The target was an Hpt domain from Lachnospiraceae.

Target sequence: MRKFLLKFLDDKSYADLERTLSEGDYKEAFRAAHTLKGVCQNLSLISIYQVSSQLTEELRNEDTAVPGNPNISDYMSKVTAEYHKTIEAIQELE

Starting minibinder: SEFEEAVAGMSEEERRKYFRLLRLSLEPFLSLARAKAAEGRYPELVRRMRRLVERLRRAIERGDLAEALRLNEEIARIYFEMQ

Folding the sequences together gives this model.
């Protein structure tokens, strides 16, 4: 159990997701979001799993994975918030 | 059990980290249960999830980390079954 939490700290999918969205690379953003979702599922980190799953579905389809889609912004904002809550809980940063 | 072995020897710092993460799961579990109940889907799993979440909350309150981790894993399985 403890080693799983340290694996989350070492996982790079959140950083990849942030970078690829800022670059407008929605295919790579989808892959990063999907990887983050899978890591969270494996570690039973349900709060971040829930929001990363929403973002993954919005990035899956070319019709929605486009610049200016407010759902991508909204879901990514939630992913960022839950990611930092999760990191803070693991690291006890308050 | 594997949970009792996993928590054996944990420092109080490690215990606090796990309890913080477990508390983060409570709202998502209840949110899914409400959504599925509103859809009229999985009524038996919804009842089981709600019951287990209440037990999880109580295990967290009394500091029973092994039981809380066990419950969280079982609830997570129900959660993913309803996806």
């Amino acid at each position: 159990m403890r080693k799983f939490l340290l694996k989350f700290l070492d996982d790079k999918s959140y950083a990849d997701l942030e970078r690829t969205l800022s670059e407008g690379d929605y295919k790579e953003a989808f892959r990063a979001a999907h990887t983050l979702k899978g890591v969270c599922q494996n570690l039973s980190l349900i709060s971040i799993y829930q929001v990363s799953s929403q973002l993954t579905e919005e990035l899956r389809n070319e019709d929605t994975a486009v610049p200016g889609n407010p759902n991508i912004s909204d879901y990514m904002s939630k992913v960022t918030a839950e990611y930092h809550k999760t990191i803070e809980a693991i690291q006890e940063l308050e | 059990s594997e949970f009792e072995e996993a928590v054996a020897g944990m420092s109080e710092e490690e215990r606090r980290k796990y309890f913080r993460l477990l508390r983060l799961s409570l709202e998502p579990f209840l949110s899914l249960a409400r959504a599925k109940a509103a859809e009229g889907r999985y009524p038996e799993l919804v009842r089981r999830m709600r019951r287990l979440v209440e037990r999880l909350r109580r295990a967290i309150e009394r500091g029973d980390l092994a039981e809380a981790l066990r419950l969280n894993e079982e609830i997570a399985r129900i959660y993913f079954e309803m996806q």

All structures and shifts in binding described here came from computation, not experiment.

## Candidate 1: L21F

With L21F, predicted affinity decreased sharply. Leu21, in the binder's second helix, had rested against the target's Leu5, Leu45, Thr86, Ala89 and Ile90. With phenylalanine, the complex could not be modelled reliably, suggesting that the rigid ring was too bulky for this largely hydrophobic patch.

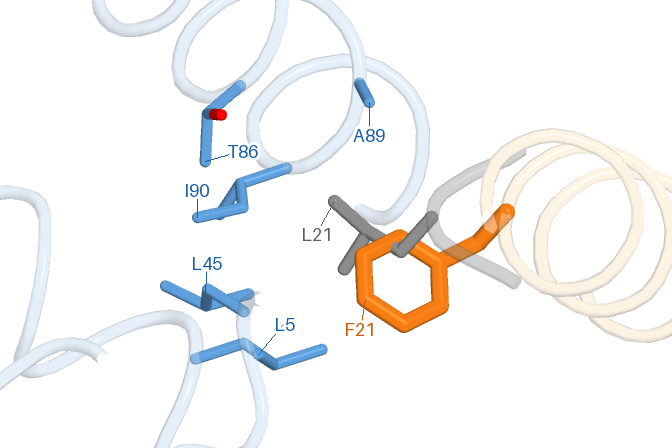
L21F, with the old side chain in gray, the new one in orange, and the target's Leu5, Leu45, Thr86, Ala89 and Ile90 in blue. Each close-up shows one of several predicted models, with close polar atoms joined by dashes; the text counts only contacts that most of the models share.

## Candidate 2: Y42F

Y42F was predicted to be harmless but no improvement, and was not kept. It removed a hydroxyl from a binder loop residue that made no lasting contact with the target in either form.

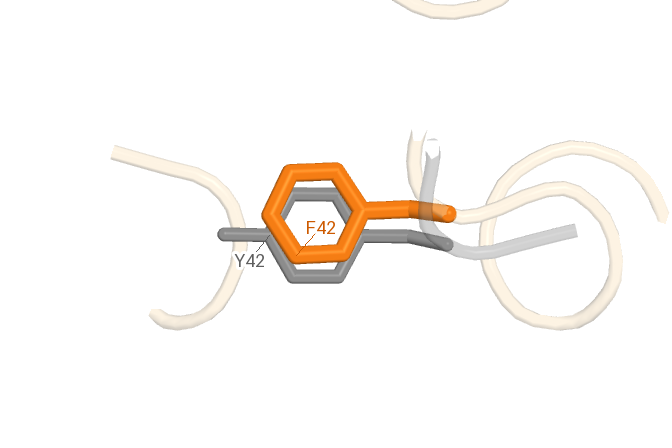
Y42F, with no target residue near enough to be drawn.

## Candidate 3: S25N

S25N produced a large increase in predicted affinity and was carried forward. Ser25, in the binder's second helix, had only grazed the target's Ser44 and Ile46. Asn25 hydrogen-bonded to the backbone of both and lay against Ile46, so its longer amide probably reached polar groups that serine could not. The binder's Pro28 also gained a hydrogen bond from its backbone to the target's Gln50.

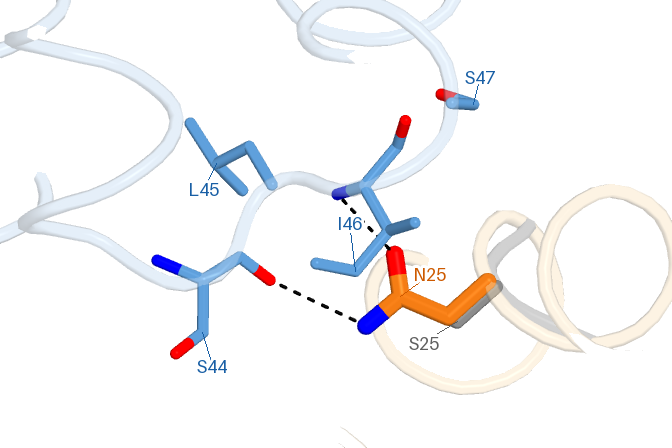
S25N beside the target's Ser44, Leu45, Ile46 and Ser47.

## Candidate 4: F29Y

Predicted affinity stayed about level with F29Y, and the best design so far was unchanged. Either ring at this second-helix position leaned on the target's Ile46, and the added hydroxyl found no partner on the target.

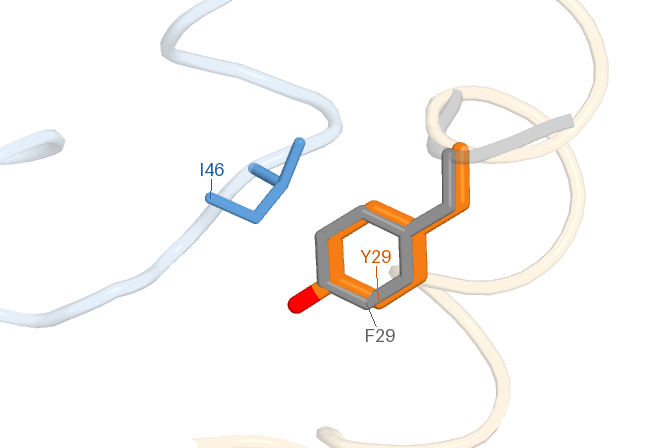
F29Y next to the target's Ile46.

## Candidate 5: E13R, P28A and F29Y

Together, E13R, P28A and F29Y were computed to be favorable, and all three entered the best design so far. The binder's Glu13 had placed a negative charge near the target's Glu92. Arg13 removed that pairing, lay against Glu92 and hydrogen-bonded to the backbone of the target's Gln91.

Ala28 preserved proline's contacts with the target's Ile46, Ser47 and Gln50, while Tyr29 stayed on Ile46. Relief of charge repulsion was a plausible cause, though alanine may also have suited the helix better than proline. Neither change was tested alone.

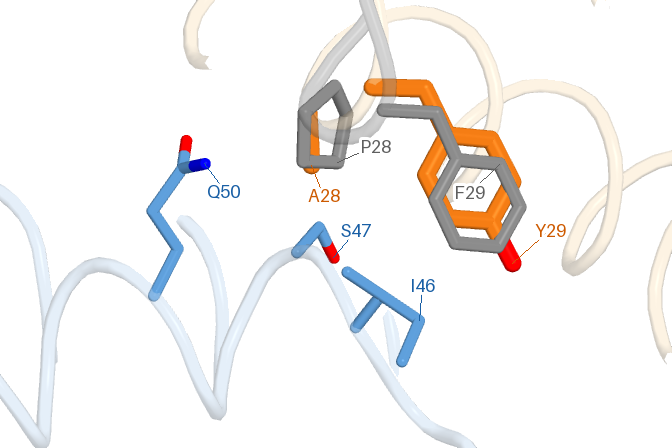
P28A and F29Y with the target's Ile46, Ser47 and Gln50.

## Candidate 6: R13E, N25F and L32Y

The combination of R13E, N25F and L32Y was predicted to be very harmful and was dropped. No dependable model of the complex emerged. Glu13 restored the negative charge that had faced the target's Glu92, and Phe25 lacked the amide that had bonded to the target's backbone. Tyr32 enlarged a residue that had only brushed the target's Gln50. Any of these could have contributed.

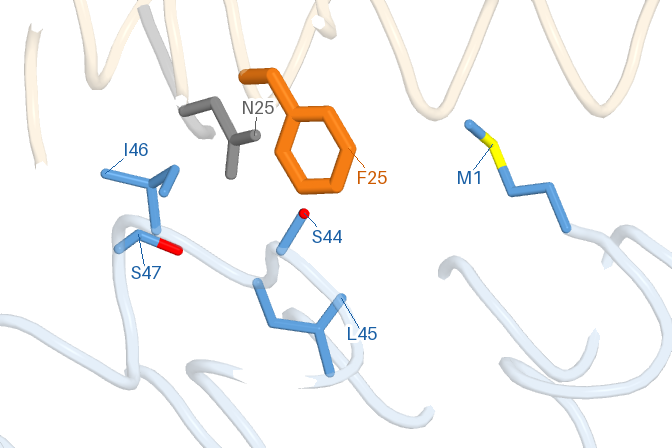
N25F near the target's Met1, Ser44, Leu45, Ile46 and Ser47.

## Candidate 7: E14Q

E14Q decreased predicted affinity greatly and was set aside. In the best design so far, the binder's Glu14 had no stable target contact, whereas Gln14 touched the target's Arg2. Glu14 had formed a salt bridge with Arg2 in the starting design, so its charge may still have mattered, but the contacts did not clearly explain the loss.

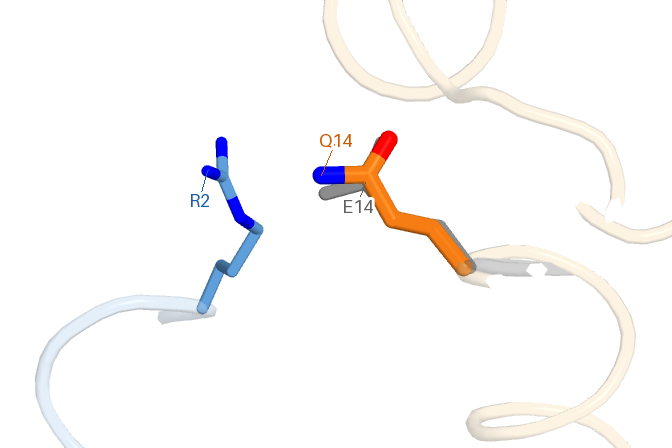
E14Q alongside the target's Arg2.

## Candidate 8: A28L

A28L was computed to be strongly unfavorable, so alanine stayed. The binder's Ala28 had sat against the target's Ile46 and Ser47, with its backbone bonded to Gln50. Leucine left the binder's placement uncertain. Since the compact proline had also fitted here, the longer side chain probably crowded a close approach between the proteins.

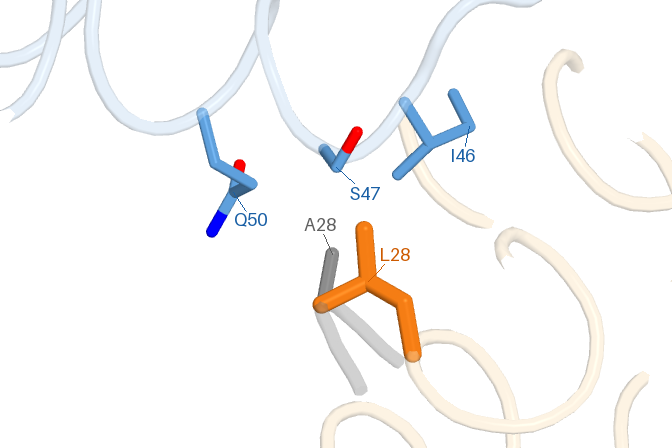
A28L facing the target's Ile46, Ser47 and Gln50.

## Candidate 9: L21I, N25R and Y29F

Predicted affinity fell steeply with L21I, N25R and Y29F, and none was retained. The bound arrangement could not be established. Ile21 moved a branch nearer the backbone at the target's hydrophobic patch, and Arg25 put a long, charged chain where a short amide had met the target's Ser44 and Ile46. Either was a likelier cause than Y29F, since the two rings had performed alike earlier.

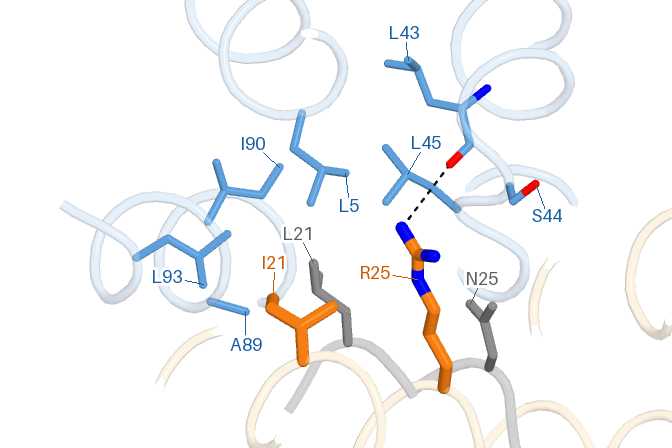
L21I and N25R among the target's Leu5, Leu43, Ser44, Leu45, Ala89, Ile90 and Leu93.

## Candidate 10: L24G, L30E and Y42F

L24G, L30E and Y42F were jointly predicted to be highly harmful and were discarded. The binder's Leu24 had lain against the target's Lys85, but Gly24 merely skimmed Ser47. The binder's Ala28 also lost its contacts with the target's Ser47 and Gln50. Binder positions 30 and 42 had no regular target partners before or after. Lost packing at position 24 was a reasonable explanation, although Gly24 or Glu30 might also have unsettled the second helix.

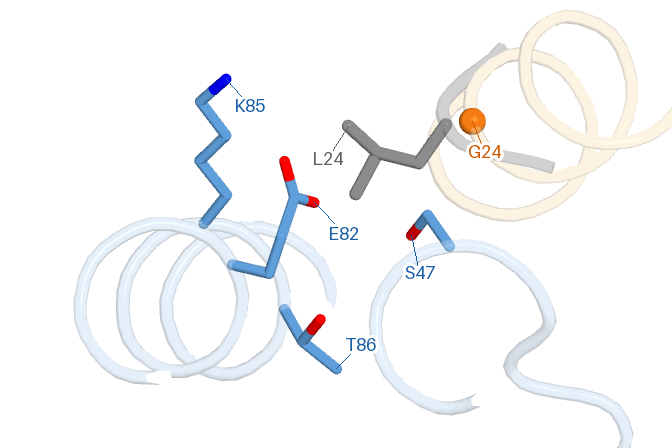
L24G with the target's Ser47, Glu82, Lys85 and Thr86.

## Candidate 11: R13E, R16K and L21T

A large decrease in predicted affinity followed R13E, R16K and L21T, leaving the best design so far in place. Glu13 again brought like charge near the target's Glu92. Lys16, though still positive, did not maintain arginine's salt bridge to that residue. The smaller, more polar Thr21 made only glancing contact with the target's Leu5, Leu45, Ala89 and Ile90. Charge pairing and hydrophobic packing both appeared to suffer, in unknown proportion.

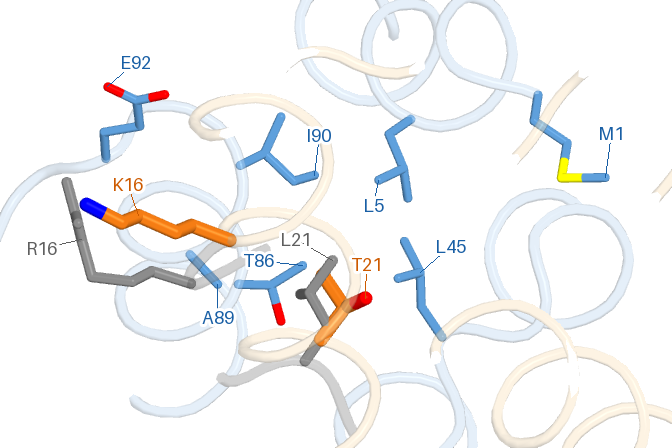
L21T and R16K with the target's Met1, Leu5, Leu45, Thr86, Ala89, Ile90 and Glu92.

## Candidate 12: F80E

F80E was computed to be very unfavorable and was not adopted. Phe80, in the binder's fourth helix, had covered the target's Gln41, Ile46 and Tyr49. Glutamate yielded no trustworthy complex, probably because it put a charge needing water where a broad nonpolar ring had fitted.

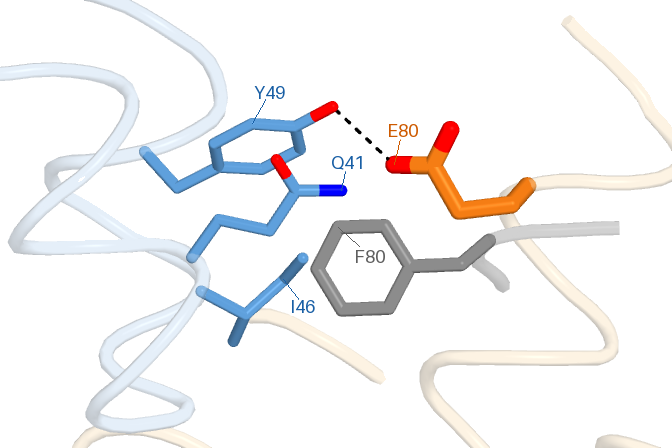
F80E opposite the target's Gln41, Ile46 and Tyr49.

## Candidate 13: R13E, L21F and A28N

When R13E, L21F and A28N were combined, predicted affinity dropped heavily, and the candidate was abandoned. Its position on the target remained unresolved. L21F alone had done similar damage to the starting design. Here it came with a charge reversal by the target's Glu92 and a larger residue at the close approach to Ile46 and Ser47, whose effects could not be separated.

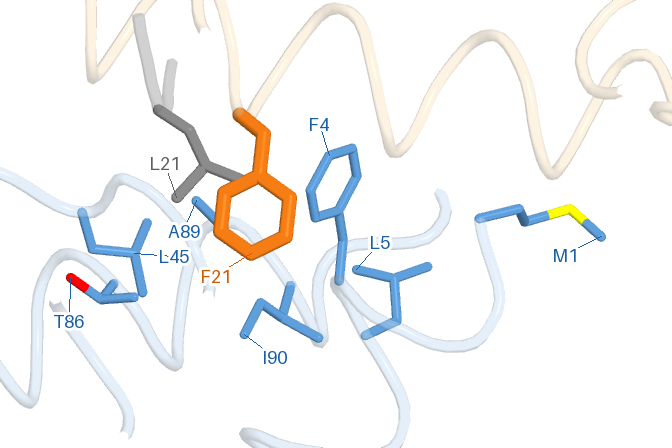
L21F surrounded by the target's Met1, Phe4, Leu5, Leu45, Thr86, Ala89 and Ile90.

## Candidate 14: L21P, L24A and L32K

The set L21P, L24A and L32K was predicted to be severely harmful and went no further. Modelling gave no convincing complex. Pro21 replaced the leucine on the target's hydrophobic patch and may have distorted the binder's helix. Ala24 shortened the side chain that had reached the target's Lys85, and Lys32 added charge near its Gln50. No single cause was isolated.

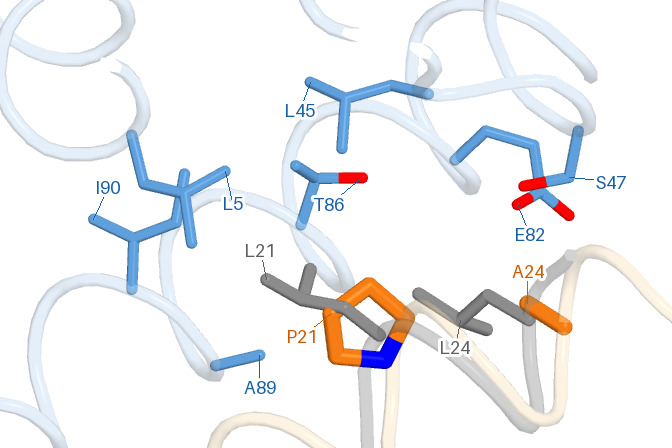
L21P and L24A near the target's Leu5, Leu45, Ser47, Glu82, Thr86, Ala89 and Ile90.

## Candidate 15: L21A

On its own, L21A lowered predicted affinity substantially, so leucine remained. The binder's Leu21 had contacted the target's Met1, Leu5, Leu45, Ala89 and Ile90, while Ala21 scarcely reached Phe4, Leu45 and Ala89. Hydrogen bonds from the binder's Ala28 and Tyr79 to the target's Gln50 also disappeared. Taken with L21F, this suggested a site that alanine underfilled and phenylalanine overfilled.

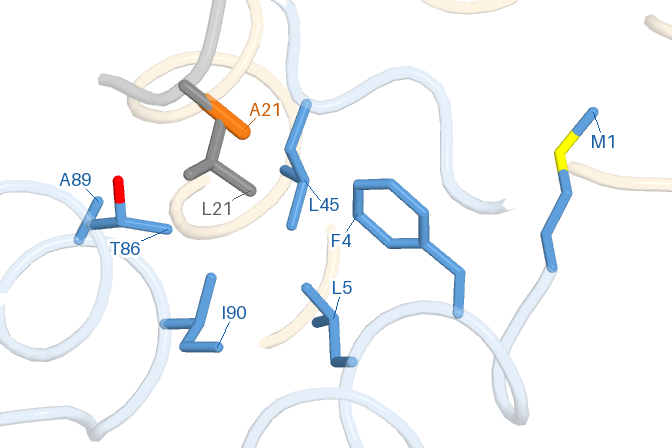
L21A amid the target's Met1, Phe4, Leu5, Leu45, Thr86, Ala89 and Ile90.

## Candidate 16: K17G

K17G was predicted to be helpful and was kept. Lys17, in the binder's second helix, had lain against the target's Ile90, with its backbone bonded to Glu92. Gly17 only lightly touched the target's Ala89, Glu92 and Leu93.

Nearby, the binder's Arg13 gained hydrogen bonds to the backbone of the target's Glu92 and Glu94, and the binder's Glu14 regained its salt bridge with the target's Arg2. Removing the side chain may have let the target's C-terminal end settle closer, outweighing the packing that the binder's Leu21 and Leu22 lost.

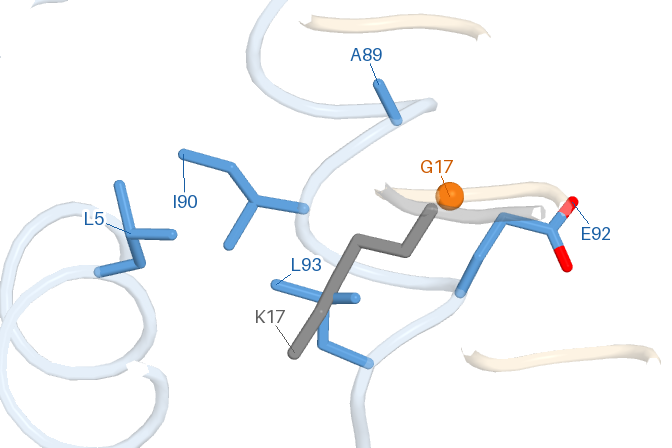
K17G beside the target's Leu5, Ala89, Ile90, Glu92 and Leu93.

## The resulting design

Candidate 16 was the best overall, carrying E13R, K17G, S25N, P28A and F29Y. Its predicted affinity was much higher than that of the starting design, and its interface was modelled with confidence.

Final sequence: SEFEEAVAGMSERERRGYFRLLRLNLEAYLSLARAKAAEGRYPELVRRMRRLVERLRRAIERGDLAEALRLNEEIARIYFEMQ

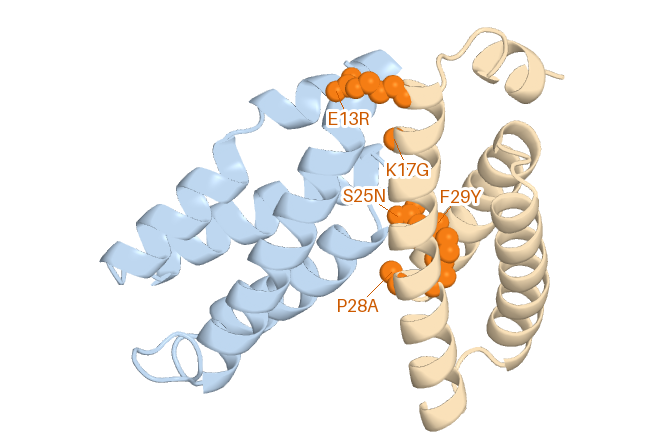
The whole final complex, with the target in pale blue, the binder in pale orange and the side chains that differ from the start as orange spheres.

## What the predictions favored

The predictions favored a binder that presented its second helix to the target, supported by the fourth. Leucine suited binder position 21, against the target's Ala89 and Ile90, and binder Tyr18 and Leu24 extended the packing to the target's Leu5 and Lys85, respectively. Around the target's Ile46, the preferred binder residues were asparagine at 25 for backbone hydrogen bonds, a compact residue at 28, and aromatic rings at 29, 79 and 80, the last two also meeting the target's Tyr49.

The target's acidic C-terminal end was matched by binder arginines at 13, 16 and 20, all forming salt bridges with its Glu92. Glycine at binder position 17 did better than lysine, and glutamate at 14 complemented the target's Arg2.

The clearest changes to avoid in the binder were a ring or a very small side chain at 21, leucine's bulk at 28, a negative charge at 80 and loss of the charge at 14. Glutamate at 13, replacement of Asn25 and shortening of Leu24 also looked unfavorable, but were tested only alongside other changes.